# A nanobody against a polymerase beta nucleotidyltransferase domain

The target was a polymerase beta nucleotidyltransferase domain-containing protein from Candidatus Yanofskybacteria, possibly just one domain of the full protein. The site was a largely helical surface bordered by strands and loops, and the binder was a 119-residue nanobody.

Target sequence: MVEQDIQKITDTIIEKFKPERIMLFGSRAWGSPNKDSDIDLFIVKDDRKKNTREMAIDLERILSDRDIPLDILVYKPEQITKRLAVNDQFIAKIWRDGKILYERQ

Starting nanobody: QVQLVESGGGLVQAGGSLRLSCTASGRSLSDLDVAWFRQAPGKEREFLATVLWRNDRKYYMDSVKGRFTISRDKGKNTVYLQMDSLKPEDTAVYYCTAVDPSGNPRVYWGQGTQVTVSS

Here is the predicted structure of the unmutated complex.
Amino acid sequence: MVEQDIQKITDTIIEKFKPERIMLFGSRAWGSPNKDSDIDLFIVKDDRKKNTREMAIDLERILSDRDIPLDILVYKPEQITKRLAVNDQFIAKIWRDGKILYERQ
Amino acid sequence: QVQLVESGGGLVQAGGSLRLSCTASGRSLSDLDVAWFRQAPGKEREFLATVLWRNDRKYYMDSVKGRFTISRDKGKNTVYLQMDSLKPEDTAVYYCTAVDPSGNPRVYWGQGTQVTVSS
């Protein structure tokens, strides 16, 4: 049931936001979730015009009628490269231990 | 064993140019993102520019945009940083880094090359 909800959310983001990658992180990826646990999503989008704040606003609008607790982070590919290079522990853990839900070919 | 080796540093007058090279051995750069950083004495390491492997897109910090150009030669397994209009403030040790952004991320650093810009 939660997996079906995650799939529906993922499909919506793919269709309307067109990201490069969607990853599941947090308790549902590497912890012990319960039914009330947030769905933690990490999204990578290569957008030539919008900054990260503008992209986050777009995602909130796209997902405005959701009834499931979501925690969504969005980054650009160059931000990931920069943070991995300097051993950002938060980004590194997501990349290492997160679950890839979608990756553009 | 993966190694990155920077070269091309040296002493140059303000307004001059240098081209830095970063050559990899033990691993192809074709599926790695490559970035340049620098560290001036007493300062933290500063990100400058990156080229992404997937689409070859290039990104620059405002402090170097228009003066520095990153490029890659896949045949020579090398990434370059062309530095034009150099200023004394550009004096630093320059490092290249290669980042595997896959599900088991790996990061490789070079030893650095000194660039000194005299006024």
């Amino acid at each position: 049931m939660v997996e079906q909800d995650i799939q529906k959310i993922t499909d919506t983001i793919i269709e309307k936001f067109k990201p490069e990658r969607i990853m599941l992180f947090g308790s549902r990826a590497w912890g012990s979730p319960n039914k009330d646990s947030d769905i933690d999503l990490f999204i990578v989008k290569d957008d030539r015009k919008k900054n990260t704040r503008e992209m986050a606003i777009d995602l909130e609008r796209i997902l405005s009628d959701r009834d499931i607790p979501l925690d969504i982070l969005v980054y650009k590919p160059e931000q990931i490269t920069k943070r991995l290079a300097v051993n950002d522990q938060f980004i590194a853990k997501i990349w290492r231990d997160g679950k890839i839900l979608y990756e553009r070919q | 064993q993966v190694q990155l080796v920077e070269s091309g540093g040296g002493l140059v007058q303000a307004g001059g140019s240098l081209r830095l090279s970063c050559t990899a051995s033990g691993r192809s750069l074709s599926d790695l993102d490559v970035a340049w950083f620098r560290q001036a004495p007493g300062k933290e390491r500063e990100f400058l520019a990156t080229v992404l492997w997937r689409n070859d897109r290039k990104y620059y910090m405002d402090s170097v945009k228009g003066r520095f150009t990153i490029s890659r030669d896949k045949g020579k397994n090398t990434v370059y940083l062309q530095m034009d209009s150099l200023k004394p403030e550009d004096t630093a040790v320059y490092y290249c880094t290669a980042v595997d952004p896959s599900g088991n991320p790996r990061v490789y650093w070079g030893q650095g090359t000194q660039v000194t810009v005299s006024s």

Numbering runs sequentially along each chain and follows no antibody scheme. All structures were computed, and every binding outcome is a prediction drawn from them, with nothing measured. Each candidate carried one mutation and was compared with the template, the best design up to that point.

## CDR3 and CDR2 around the target's T81

The first candidate, V107M, changed a CDR3 valine that rested on the target's A85. Its predicted interaction was much weaker than the template's. The model could not place this binder reliably, which left no new contacts to read. Methionine's longer chain may have been hard to accommodate so close to a helix.

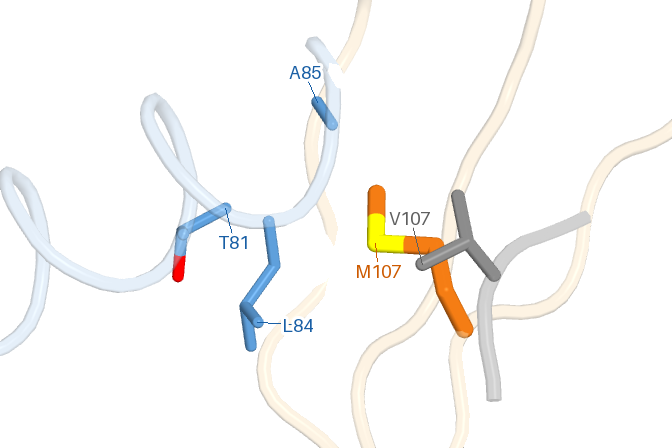
V107M beside target T81, L84 and A85, with the old side chain in gray, the new one in orange and target residues in blue. The close-ups each come from a single predicted structure, whose polar contacts are dashed; some don't hold up in repeat predictions, and the text doesn't count them.

T50Y replaced a CDR2 threonine that only grazed the target's E78 and T81. My guess from the prediction was that it weakened binding severely. No trustworthy complex emerged, and I suspect the gap beside the threonine was too small for an aromatic ring.

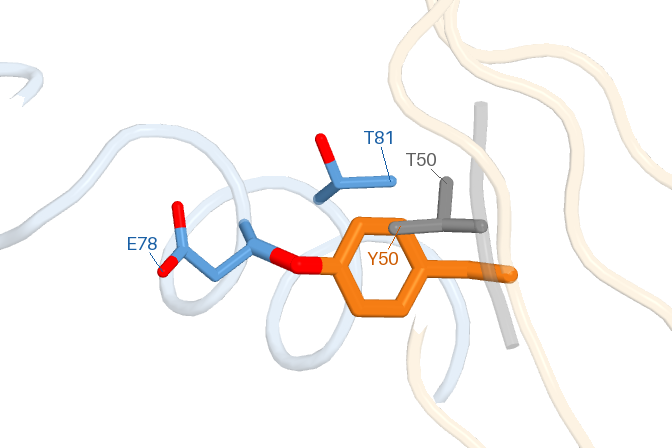
T50Y near target E78 and T81.

V99I added a single carbon to a CDR3 valine lying against the target's T81, L84 and A85. The computed verdict was that binding worsened. The binder's placement became uncertain, perhaps because valine already filled the available space. The starting design remained the template.

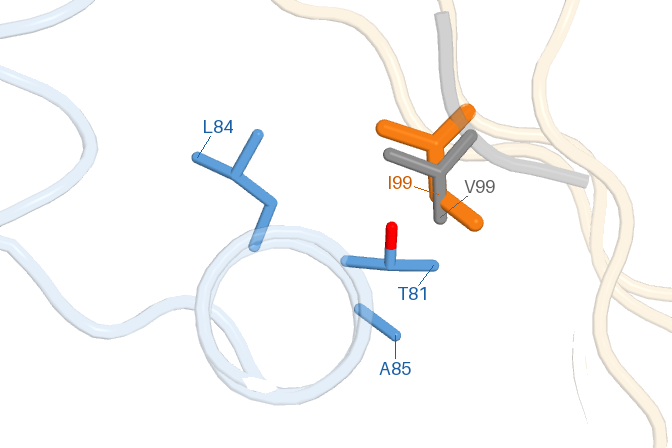
V99I with target T81, L84 and A85.

## The D46 and E78 flank, and the A85 contact

R57H altered a CDR2 arginine that lay against the target's D46 and R48, forming a salt bridge with the aspartate but bringing its positive charge close to R48. The variant showed improved binding in the model and became the template. Histidine hydrogen-bonded to D46, and the binder's T50 settled against E78. A shorter, mostly neutral side chain probably kept a polar link to D46 while escaping repulsion from R48.

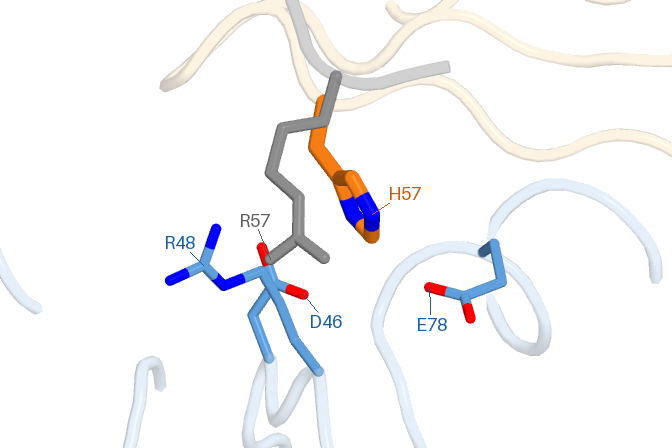
R57H among target D46, R48 and E78.

V107P put proline in place of the valine touching the target's A85. Predicted engagement with the target faded sharply, and the model found no convincing arrangement. Proline restricts the backbone and removes its amide hydrogen, either of which could have disturbed the end of CDR3.

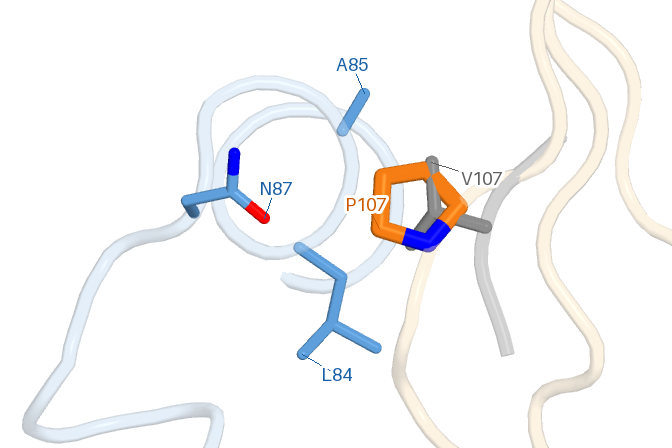
V107P near target L84, A85 and N87.

Y59R exchanged a CDR2 tyrosine resting on the target's E78 for arginine. The modelled interaction lost a great deal of strength. Arginine stayed against E78 and formed a salt bridge with it, but also came close to the target's positively charged K76. That repulsion, together with the loss of the ring, may have outweighed the new ion pair.

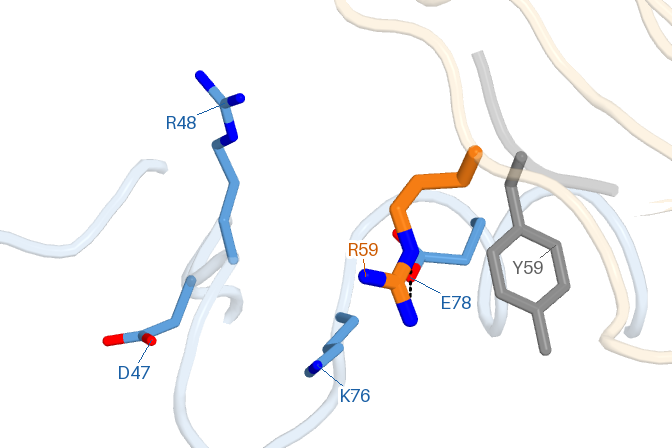
Y59R with target D47, R48, K76 and E78.

V107G removed the side chain that met the target's A85. I read the prediction as weaker binding, though the loss was smaller than with methionine or proline. Glycine made only glancing contact with L84 and A85, and the binder's P101 lost its backbone hydrogen bond to the target's R21. Valine seemed to offer the right amount of bulk while supporting the loop's shape.

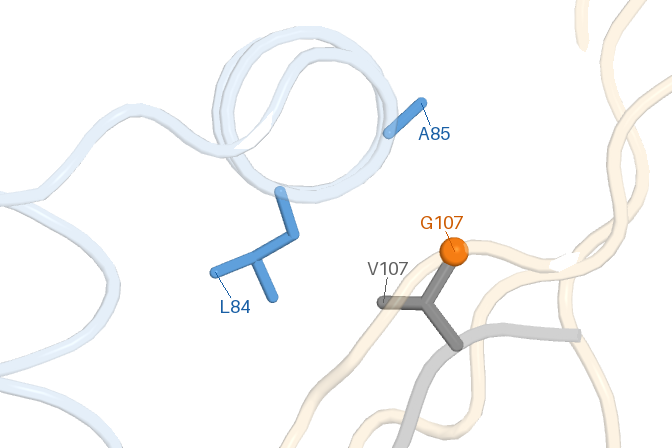
V107G beside target L84 and A85.

H57K replaced the histidine that hydrogen-bonded to the target's D46. The predicted verdict was much worse binding, with no dependable geometry for the complex. Lysine might have paired with D46, but like the original arginine it would have carried a full positive charge toward R48, a plausible reason for histidine outperforming both.

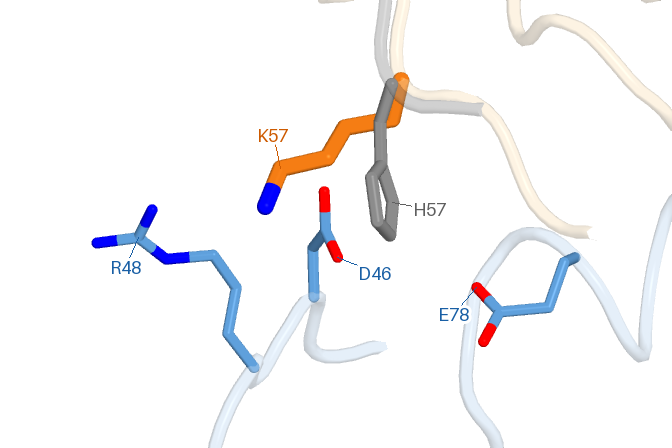
H57K laid onto the earlier design's pose, with target D46, R48 and E78.

Y59L substituted leucine for the tyrosine on the target's E78. The variant showed greatly reduced binding in the model, and its position on the target was unresolved. Hydrophobic bulk alone apparently could not stand in for tyrosine's flat ring and polar tip. R57H was still the only mutation carried forward.

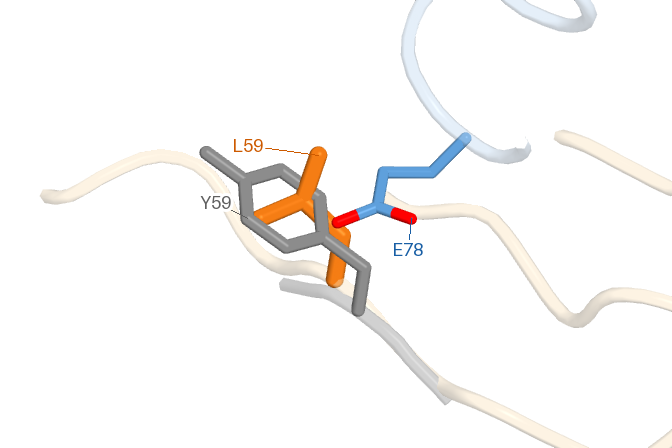
Y59L next to target E78.

## CDR1 and CDR3 against the target's L84

D33Y changed a CDR1 aspartate that touched the target's T81 and hydrogen-bonded to it. Predicted engagement intensified, and this candidate became the template. Tyrosine lay across the target's I80, T81 and L84 and hydrogen-bonded to W95. The likely benefit was a ring covering nonpolar surface, with a hydroxyl long enough in reach to find a partner.

The surrounding contacts shifted too. The binder's L52 met D46, while its R54 formed a salt bridge with E20 and lost a hydrogen bond to the backbone of the target's R104, whose like charge now lay nearby. In CDR3, V99 left T81, and P101 lost its backbone hydrogen bond to R21.

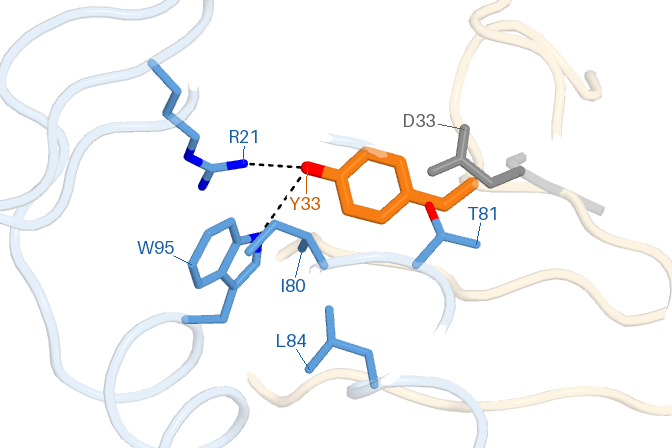
D33Y among target R21, I80, T81, L84 and W95.

Y33V shortened that tyrosine, which spanned the target's I80, T81 and L84 and bonded to W95. The computed interaction fell far below the template's, and the binder could not be positioned with confidence. Valine lacks both the reach and any hydrogen-bonding group, so being nonpolar was probably not enough here.

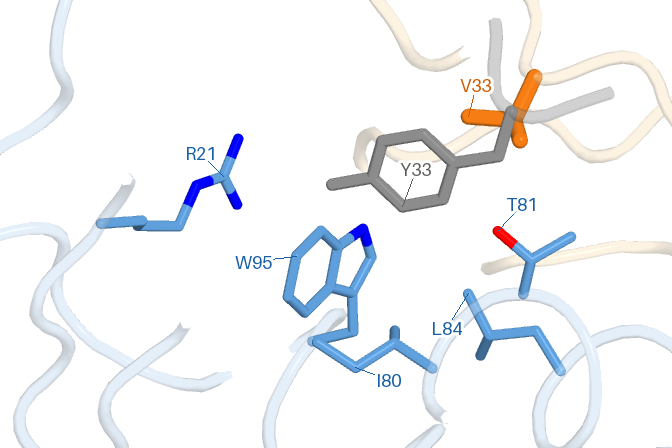
Y33V with target R21, I80, T81, L84 and W95.

V99P targeted the CDR3 valine, which now touched the target's L84 and A85. My guess, following the model, was a large loss of binding. No reliable complex was obtained. Proline may have distorted the base of the loop, and with isoleucine also faring worse, the position appeared sensitive to both backbone geometry and side-chain size.

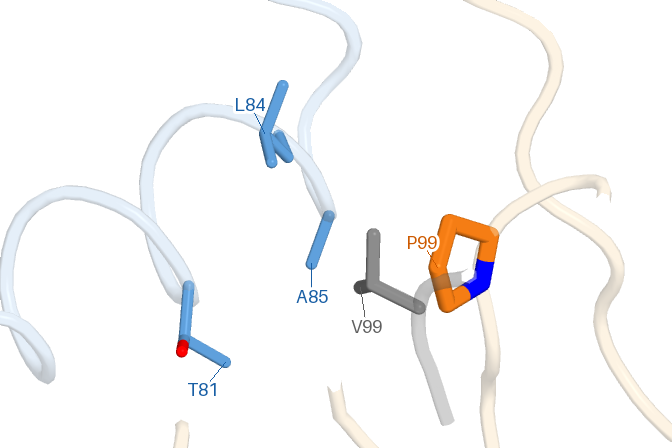
V99P beside target T81, L84 and A85.

## CDR2 across the target's E20, D46, P77 and E78

N55F replaced a CDR2 asparagine that hydrogen-bonded to the target's D46. By prediction, binding worsened drastically, and the model gave no credible placement. Phenylalanine cannot donate that bond and would have set a large nonpolar ring beside a carboxylate, which probably explains the loss.

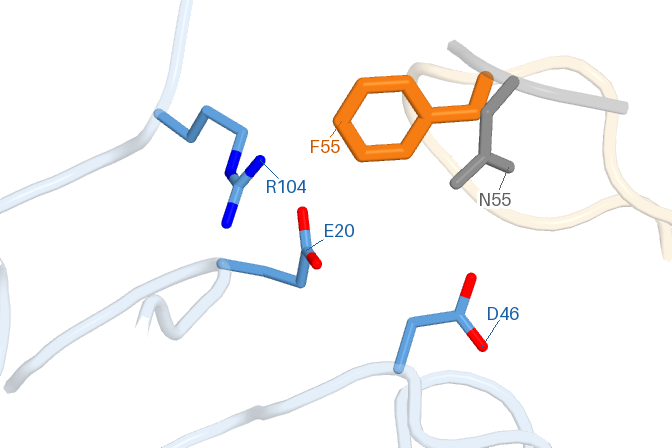
N55F near target E20, D46 and R104.

R54I changed the neighbouring arginine, which had a salt bridge to the target's E20 but also lay against the like-charged R104. The variant showed improved predicted binding and became the template. Isoleucine nestled against E20 and P77. The binder's W53 gained contact with the target's R21 and V44, and its L52 exchanged D46 for E78, while Y33 lost contact with I80 and framework F37 with V86. As at position 57, giving up a salt bridge seemed worthwhile when it also removed a repulsion, and here the loop may have seated better as well.

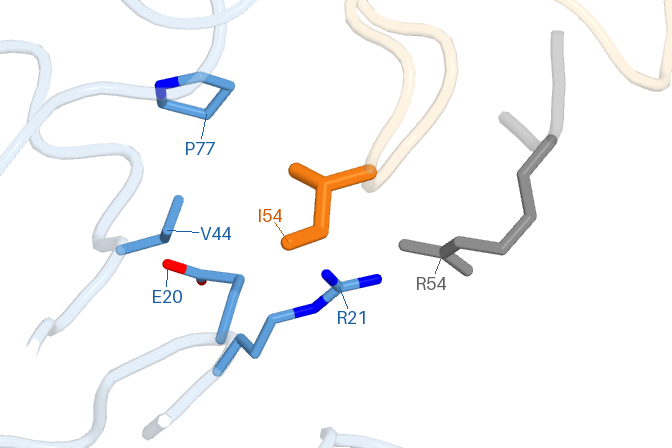
R54I with the old binder laid onto the new pose, showing target E20, R21, V44 and P77.

L52M altered the CDR2 leucine resting on the target's P77 and E78. The modelled interaction lost strength against the template. Methionine kept both contacts and reached D46, and the binder's H57 regained a hydrogen bond to D46 that the template no longer showed. The contacts did not explain the decline, although a flexible chain may have fitted less snugly than leucine.

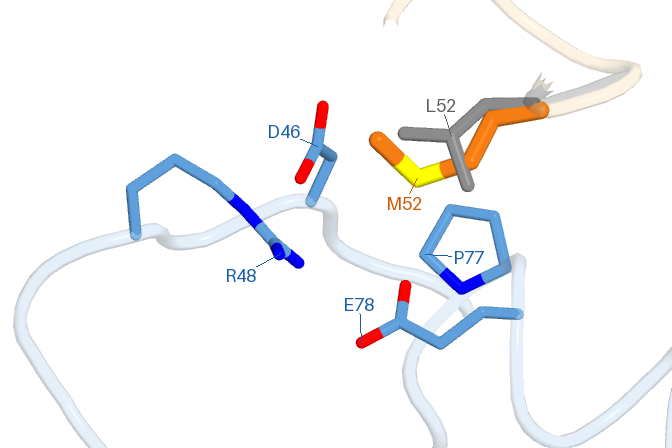
L52M with target D46, R48, P77 and E78.

Y59K replaced the tyrosine that by now lay against both R48 and E78 of the target. I took the prediction to mean weaker binding. Lysine retained the E78 contact and formed a salt bridge with D46, which the binder's L52 also touched and H57 hydrogen-bonded. The R48 contact was gone, however, and once again an ion pair apparently failed to compensate for the ring.

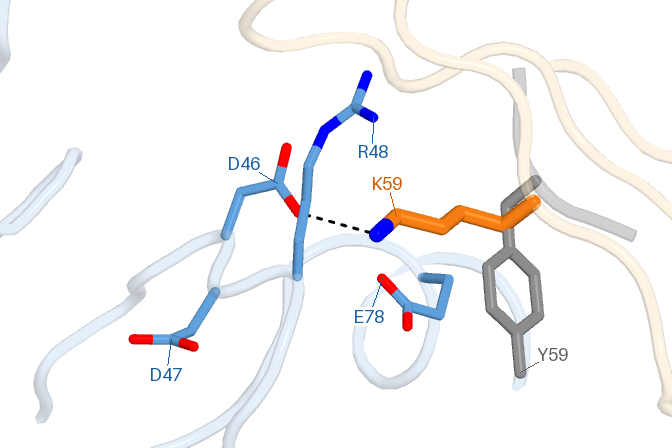
Y59K among target D46, D47, R48 and E78.

L52I moved the branch point of the leucine that touched the target's P77 and E78. The computed verdict was far worse binding. Isoleucine kept only P77, while the binder's W53 lost R21 and V44, and Y33 lost its hydrogen bond to W95. Restored contacts from Y33 to I80, F37 to V86 and H57 to D46 did not make up the difference. Branching nearer the backbone may have shifted CDR2, suggesting that leucine's particular shape mattered.

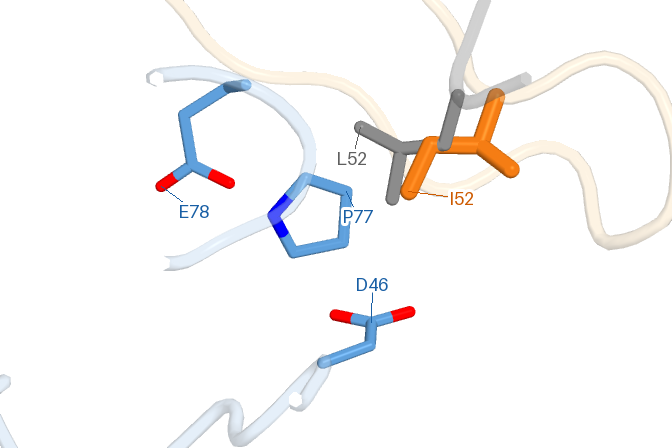
L52I beside target D46, P77 and E78.

Y59E put glutamate in place of the tyrosine on the target's R48 and E78. The variant showed sharply reduced binding in the prediction. Glutamate still touched E78, bringing like charges together, even as the binder's H57 hydrogen-bonded to D46 and R48 and leaned on the latter. Repulsion probably added to the cost of losing the ring, which none of the substitutions here had made good.

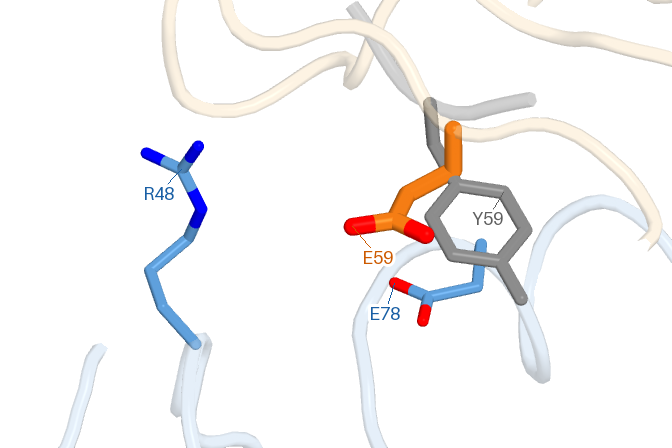
Y59E with target R48 and E78.

## The whole interface

The best design was the R54I candidate, carrying D33Y, R54I and R57H. Its predicted binding was far better than that of the starting nanobody, and its interface was modelled with confidence.

Final nanobody: QVQLVESGGGLVQAGGSLRLSCTASGRSLSDLYVAWFRQAPGKEREFLATVLWINDHKYYMDSVKGRFTISRDKGKNTVYLQMDSLKPEDTAVYYCTAVDPSGNPRVYWGQGTQVTVSS

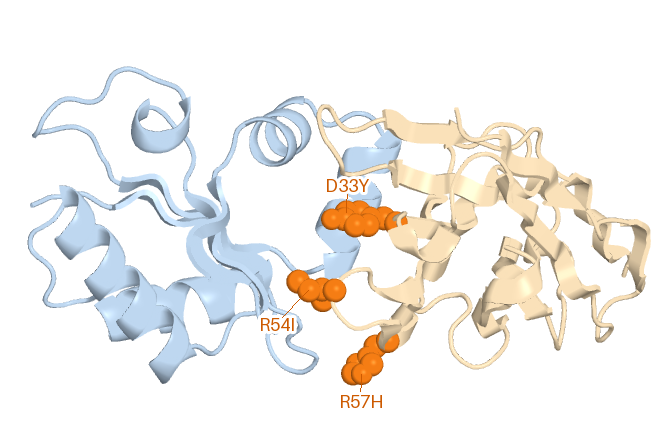
The final complex, with the target in pale blue, the binder in pale orange and the side chains that differ from the start as orange spheres.

The predictions favored close, mostly nonpolar contact with the target's L84 and A85. Valine suited binder positions 99 and 107, where every replacement tried, longer, smaller or proline, fared worse. Position 33 preferred a tyrosine that could cover L84 and hydrogen-bond to W95. The binder's F37, F47, N104, P105 and W109 completed this helical side of the interface, though none was mutated.

Around the target's P77 and E78, the predictions favored a small threonine at binder position 50, leucine at 52, isoleucine at 54 and tyrosine at 59. The binder's W53, also never mutated, contacted R21, V44, P77, I80 and W95 and hydrogen-bonded to the backbone of P77. Near the target's D46, the preference was for modest polar side chains: a hydrogen-bonding asparagine at 55 and histidine at 57, although the histidine's own bond came and went.

The changes to avoid, on these predictions, were extra bulk at 50, 99 or 107, proline at the latter two, a nonpolar ring at 55, and charged side chains at 54, 57 or 59. The target's acidic E20, D46 and E78 have basic neighbours, and well-shaped neutral residues were predicted to do better there than those offering a salt bridge.